# Substitutions in an antibody Fv against a DUF4440 domain-containing protein

The target is a DUF4440 domain-containing protein.

Target (residues unprefixed): MTTAAQNQEIAAIEAVIADAQTLQLDVDGYTGLLDEDVSVINFFGRRVRGRDNLRTIMREAMASPLADVRTTHEVVDVRLVRPDVALVAVVKHVFDEREGADPLHADRGMMTFVLLKEQGRWLISSAQTTPIKAS

Starting Fv (heavy chain H:, light chain L:, each numbered sequentially): VH: QVQLVQSGAEVKKPGASVKVSCKASGYNFEDSIINWVRQATGQGLEWMGWIYPEFGFTGYAQKFQGRVTMTRNTSISTAYMELSSLRSEDTAVYYCARNDILGGPDYFDYWGQGTTVTVSS VL: QSVLTQPPSVSAAPGQKVTISCSGSSSVLEVLDVSWYQQLPGTAPKLLIYDDDKRPSGIPDRFSGSKSGTSATLGITGLQTGDEADYYCGTLIWLNWFEVVFGGGTKLTVL

Folding the sequences together gives this model.
Amino acid sequence: MTTAAQNQEIAAIEAVIADAQTLQLDVDGYTGLLDEDVSVINFFGRRVRGRDNLRTIMREAMASPLADVRTTHEVVDVRLVRPDVALVAVVKHVFDEREGADPLHADRGMMTFVLLKEQGRWLISSAQTTPIKAS
Amino acid sequence: QVQLVQSGAEVKKPGASVKVSCKASGYNFEDSIINWVRQATGQGLEWMGWIYPEFGFTGYAQKFQGRVTMTRNTSISTAYMELSSLRSEDTAVYYCARNDILGGPDYFDYWGQGTTVTVSS
Amino acid sequence: QSVLTQPPSVSAAPGQKVTISCSGSSSVLEVLDVSWYQQLPGTAPKLLIYDDDKRPSGIPDRFSGSKSGTSATLGITGLQTGDEADYYCGTLIWLNWFEVVFGGGTKLTVL
């Protein structure tokens, strides 16, 4: 793979991670970034397996006050470990935007994303978050 | 021999605040989430929110956002729930309940004995 | 607005069996675990069933749980007068944080 081709793949991968932030309240848009057999593990070690299962959980969460809990993604590192496999390290910031919440309080987590290239598209196949303790 | 022991009954006037404590023993306090649940006489269970003692993370039910604050003191294994701007409809029994996060269980395995809060003019 | 719906009351004679239903939105209970709690008069709730169908130590096997489609069910066989209580189902809806949902409760009367 040429350096120009590698840079194009990295840009495409970063766009998927940026879209995951942008589409976090759009259930169909967000789940469209995932492969069918995705695995997602949150701050509390809760695991969801499968895009359809995650879609169901996200619809219920968006009908609850969880719709006002927002996250941002700070990409730390992108590694093309194979032409069709990428590992992405992300610092996640979790903000409580609900009325009465402390707007300066943001929980942090370190994320690993695994992306697979399928039929010309990078899809999230695994996402896991580990809480970051305040130093 | 997990135990959750709550502070005693409170009588308050409308507009005041109440702070209920929940002292945990028999496990590592930081390894579990404490939830607060209330119940008015003859009514069902109403979840109020949670605190994750290790990180100080909290999440509040929308109904109580802006009026409830959940805190903890890890050195004495105690969680607290403070409800402000009390109204007569806040008269209830307030429970703390443990959610063990290890292994991902989605249930409350131990409950405190309850704290009766009465709000009357 | 996730809601768990329970019948407000059920009744049966001693020795009989009863079931208590807990209905969610169409598919949510297929992916979320259900727990059941018994609240005897004047006491705190007690965990009765977890992970849909498991009993904690000390809960007799005449209490059972099951889940199918959009509905969870608590079964009580060999009904005793001491089973007269309020029964609640519950689940957690979670993403980055979580919300707890309880059913409205079912009052069991043993006639």

All structures and binding outcomes here are predictions, with no experiments behind them.

## Step 1: H:I33N + H:W50V + H:I101V + L:V31T

In the starting design, the first reference, H:I33 and H:W50 lie against F44, which H:I101 grazes. L:V31 contacts the helical residues N53, T56 and I57. With these four substitutions, the binder is predicted to bind less tightly.

None of the new heavy-chain residues holds a steady contact, L:T31 loses I57, and hydrogen bonds from L:Q1 and L:S2 disappear. Uncovering the hydrophobic F44 ring is a plausible cause, although no substitution is isolated.

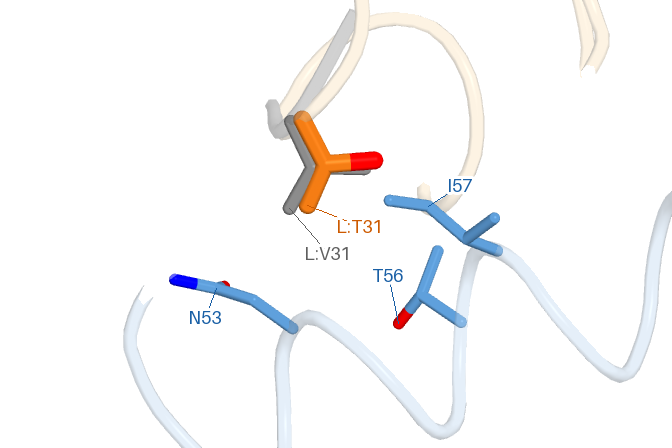
L:V31T beside N53, T56 and I57, with the old side chain gray, the new one orange and target residues blue. Only one of the repeated predictions is pictured each time, with dashes for its possible hydrogen bonds; some don't hold up in repeat predictions, and the text doesn't count them.

## Step 2: H:Y52M + H:F55Y + H:P105E + L:S27K

H:Y52 contacts F44, and H:F55 rests on P131 and K133, while H:P105 only brushes R46 and L:S27 brushes T56. The modelled interaction between the target and this variant is essentially unaffected, so the reference stands.

H:M52 still meets F44, suggesting that a flexible hydrophobic chain can replace the ring. H:Y55 keeps its neighbours and adds a backbone hydrogen bond to A134. Neither new charge finds a steady partner.

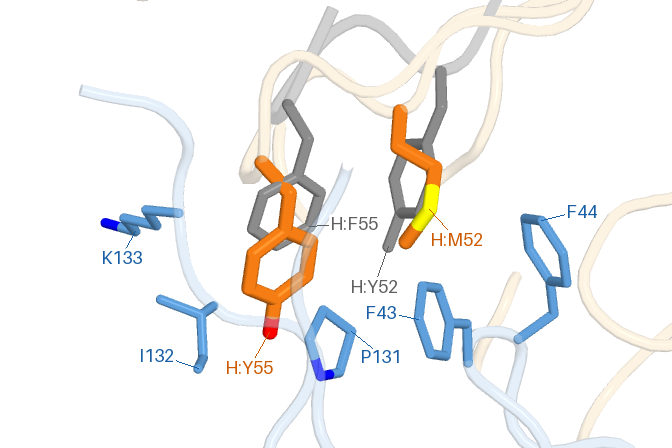
H:F55Y and H:Y52M near F43, F44, P131 and K133.

## Step 3: H:F57L + L:L95G + L:N96F + L:F98V

H:F57 contacts F43 and D107. In CDR-L3, L:L95 meets M58 and A61 and hydrogen-bonds through its backbone to N42, L:N96 hydrogen-bonds to K92, and L:F98 touches F44. Predicted target engagement is greatly reduced relative to the reference.

The variant cannot be placed reliably, so its contacts are unknown. Lost hydrophobic bulk and a flexible glycine in CDR-L3 may both contribute.

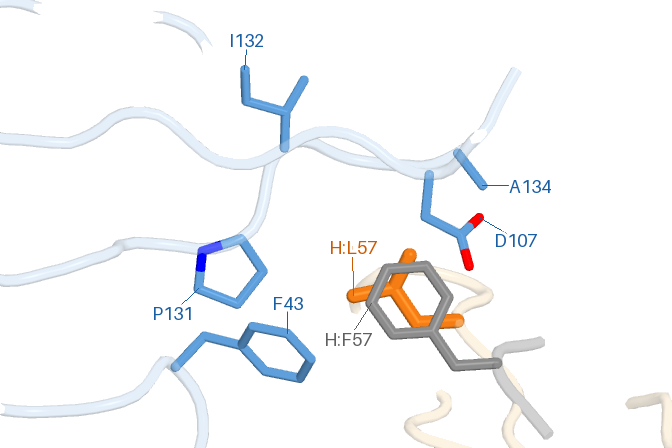
H:F57L with F43, D107 and P131.

## Step 4: H:F55Y

This substitution adds a hydroxyl to the CDR-H2 ring lying against P131 and K133. With H:F55Y alone, the binder is expected to bind about as tightly, and the reference is retained. Tyrosine keeps both contacts, and its hydroxyl apparently adds little.

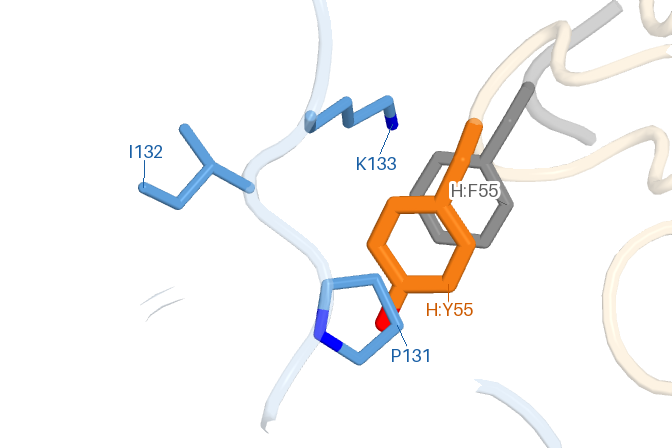
H:F55Y beside P131, I132 and K133.

## Step 5: H:F55T

The same ring, next to P131 and K133, gives way to a small polar side chain. The computed interaction with the H:F55T variant is largely unchanged, and the substitution is not kept. Threonine retains P131 but loses K133, which suggests that the latter contact is dispensable.

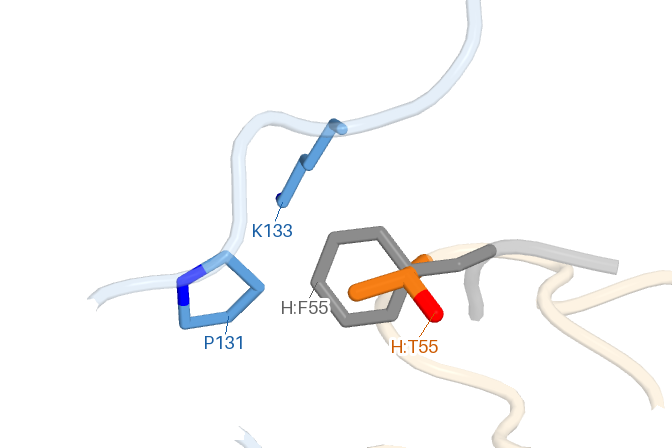
H:F55T beside P131 and K133.

## Step 6: H:F55R + L:S27R + L:I93P + L:E99D

H:F55 contacts P131 and K133, L:S27 skims T56, and L:I93 sits against E60 and A61. L:E99 meets P65 and L66 and forms a salt bridge with R98. Predicted engagement falls far below that of the reference.

No dependable binding geometry emerges. Proline might distort CDR-L3, the shorter aspartate might miss its partners, and H:R55 might repel K133, but these effects cannot be separated.

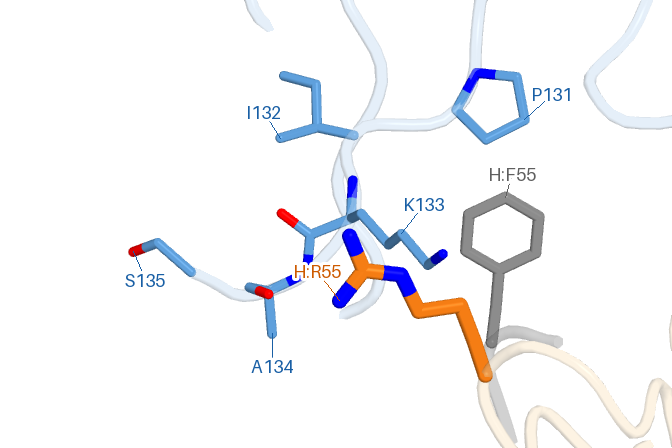
H:F55R, laid onto the earlier design's pose, near P131, K133 and S135.

## Step 7: H:F57I + L:N96I

H:F57 touches F43 and D107, and L:N96 hydrogen-bonds to K92. With isoleucine at both positions, the binder is predicted to bind about as tightly, leaving the reference in place.

H:I57 keeps only D107, while L:I96 trades the hydrogen bond for hydrophobic contact with F43, V69 and V94. The gains may offset the losses.

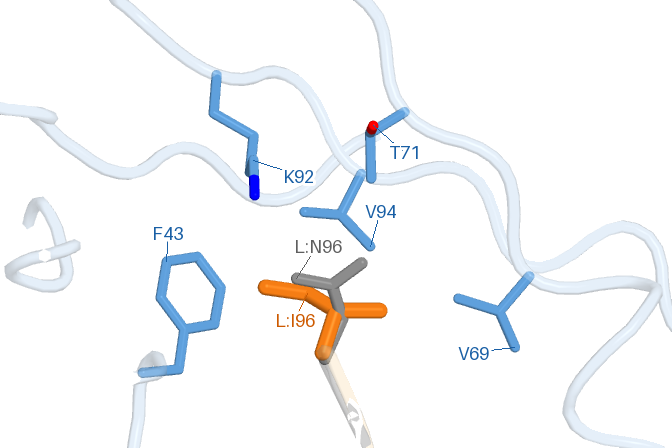
L:N96I among F43, V69, K92 and V94.

## Step 8: H:G56D + H:F57W

In CDR-H2, H:G56 has no lasting target contact, and H:F57 lies against F43 and D107. The modelled interaction benefits, and this variant becomes the reference.

H:W57 keeps both partners, reaches F44 and P131, and hydrogen-bonds to D107. Nearby, H:F55 gains I132. The larger indole, with its NH donor, plausibly suits this partly aromatic, partly acidic patch. H:D56 makes no steady contact but could influence loop shape, so the credit remains unassigned.

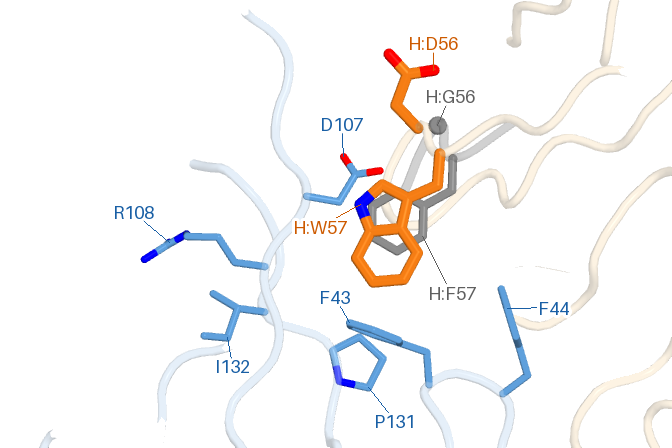
H:F57W and H:G56D with F43, F44, D107 and P131.

## Step 9: H:I33V + L:V28I

H:I33 contacts F44, and L:V28 contacts E60. Computed engagement is comparable to that of the reference, which is retained. Both contacts persist, so these sites appear to tolerate small size changes among branched hydrophobic residues.

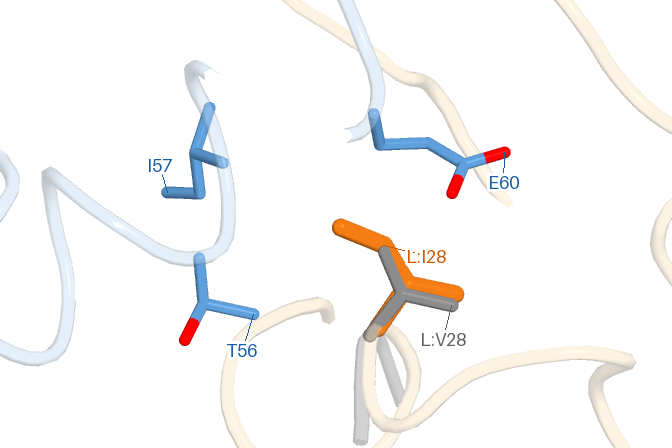
L:V28I beside T56, I57 and E60.

## Step 10: L:N96D

In the reference, L:N96 lies against F43 and K92 and hydrogen-bonds to the lysine. With L:N96D, the binder is predicted to bind more tightly, and the substitution is carried forward.

Aspartate preserves both contacts and forms a salt bridge with K92, on a target strand. H:Q62 also gains a hydrogen bond to R98. The likely advantage is a complementary charge added with almost no change in shape.

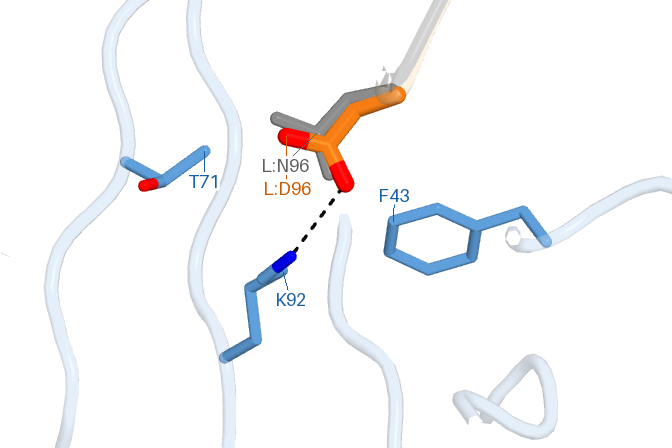
L:N96D with F43, T71 and K92.

## Step 11: L:V31G + L:L95Y

L:V31 covers N53, T56 and I57, while L:L95 meets M58 and A61 and bonds through its backbone to N42. The predicted interaction is essentially unaffected, and neither substitution is kept.

L:G31 only grazes the helix, and L:L32 loses I57. L:Y95 keeps the N42 bond, contacts L54 and M58, and hydrogen-bonds to Y30. Together with a new salt bridge from L:D33 to R46, this may compensate for the lost packing.

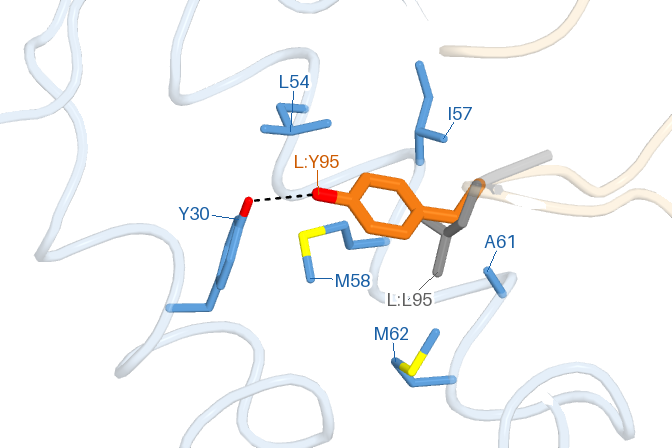
L:L95Y among Y30, L54, M58 and A61.

## Step 12: H:G104Q + L:L95N

H:G104 has no steady partner in the reference, whereas L:L95 engages N42, M58 and A61. Modelled engagement is comparable, so the reference stays.

H:Q104 also finds no partner. L:N95 leaves M58 and A61 for L66, hydrogen-bonding to its backbone. The N42 bond survives again and may matter more than the particular side chain.

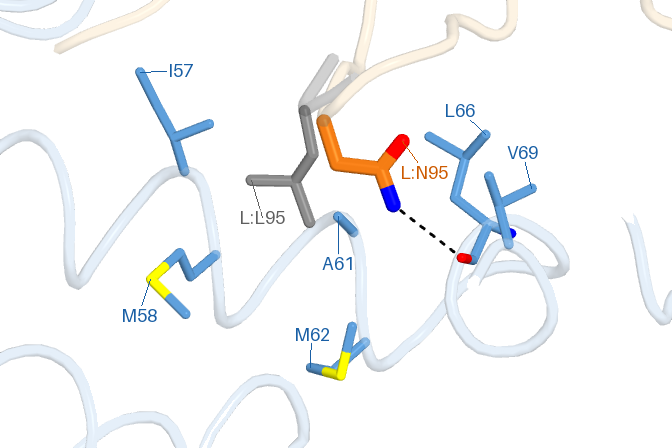
L:L95N near M58, A61 and L66.

## Step 13: H:Y52W + H:F55Y + H:W57F + L:W94F

H:Y52 touches F44, H:F55 spans P131 to K133, and H:W57 contacts F43, F44, D107 and P131. L:W94 meets N42, R46, R47, V48 and I57. With these four aromatic exchanges, the binder is expected to bind more tightly, and the variant becomes the reference.

H:W52 reaches F43 and P131 as well as F44, and H:Y55 keeps its contacts. The restored H:F57 gives up F44 and the D107 hydrogen bond, while L:F94 retains R46, V48 and I57. The large ring may cover this patch better from H:52 than from H:57, although a contribution from the other exchanges cannot be excluded.

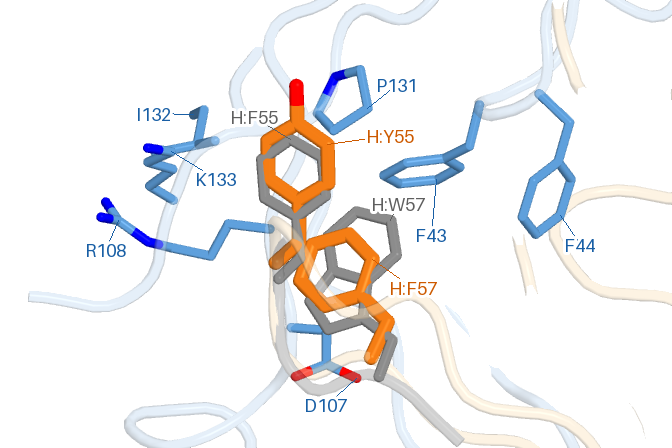
H:W57F and H:F55Y with F43, F44, D107, P131 and K133.

## Step 14: H:Y55F + L:V28I

H:Y55 lies along P131, I132 and K133, and L:V28 touches E60. The computed interaction is largely unchanged, and the reference is retained. Both positions keep their contacts, again suggesting that the hydroxyl and the extra carbon matter little.

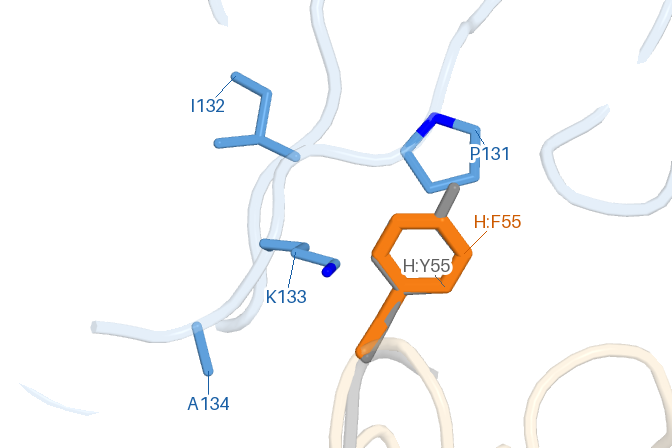
H:Y55F beside P131, I132, K133 and A134.

## Step 15: H:F57N + L:I93H

H:F57 contacts F43, D107 and P131, and L:I93 rests against E60 and A61. Predicted engagement is greatly reduced relative to the reference.

H:N57 hydrogen-bonds to D107 but loses F43 and P131. L:H93 only skims E60, S64 and L66, and the backbone bond between L:Q1 and A63 disappears. Lost hydrophobic packing probably explains the decline, though either site could dominate.

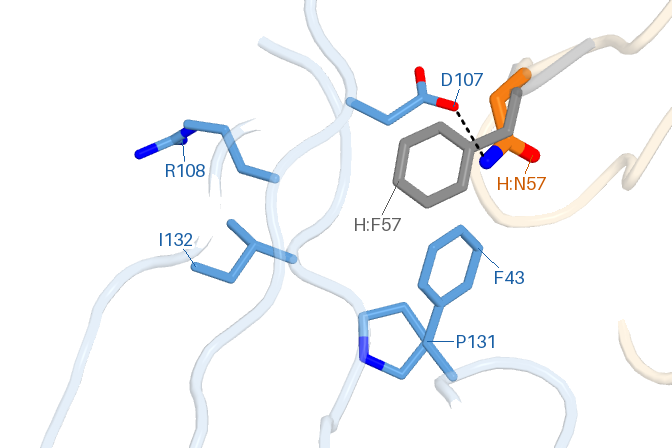
H:F57N with F43, D107 and P131.

## Resulting design: H:Y52W + H:F55Y + H:G56D + L:W94F + L:N96D

The best design is the reference from step 13. Its interface is modelled with confidence, and its predicted binding is far better than that of the starting Fv.

Sequence: VH: QVQLVQSGAEVKKPGASVKVSCKASGYNFEDSIINWVRQATGQGLEWMGWIWPEYDFTGYAQKFQGRVTMTRNTSISTAYMELSSLRSEDTAVYYCARNDILGGPDYFDYWGQGTTVTVSS VL: QSVLTQPPSVSAAPGQKVTISCSGSSSVLEVLDVSWYQQLPGTAPKLLIYDDDKRPSGIPDRFSGSKSGTSATLGITGLQTGDEADYYCGTLIFLDWFEVVFGGGTKLTVL

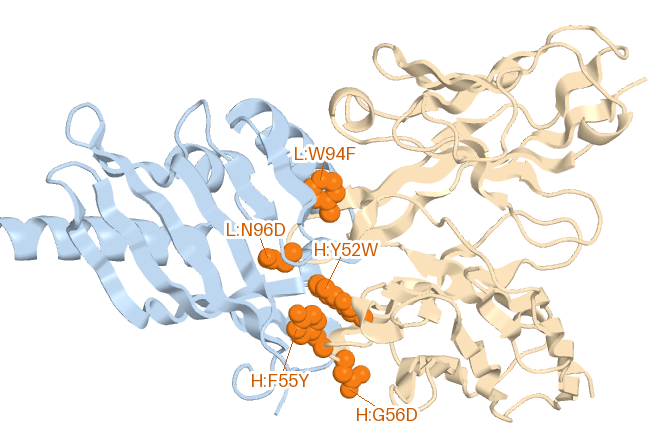
The final complex, with the target pale blue, the binder pale orange and side chains that differ from the start as orange spheres.

## What the predictions favor

The predictions favor hydrophobic, mostly aromatic cover over the target's F43–F44 loop and P131. H:I33, H:W50, H:W52, H:F57, L:W97 and L:F98 supply it. They also favor aspartate at L:96 opposite K92, the only gain traced to a single substitution. The best design additionally keeps acidic H:D106 against R46, hydrophobic L:I93 against E60 and A61, aromatic L:F94 against V48 and I57, and the backbone bond from L:95 to N42.

There is latitude at H:55, which accepts phenylalanine, tyrosine or threonine, and at L:28, which accepts valine or isoleucine. L:95 tolerates tyrosine or asparagine in the pairs tested.

The predictions disfavor stripping bulk from around F44, placing glycine at L:95 or proline at L:93, and making H:57 and L:93 polar together. Each of these cautions rests on combined substitutions.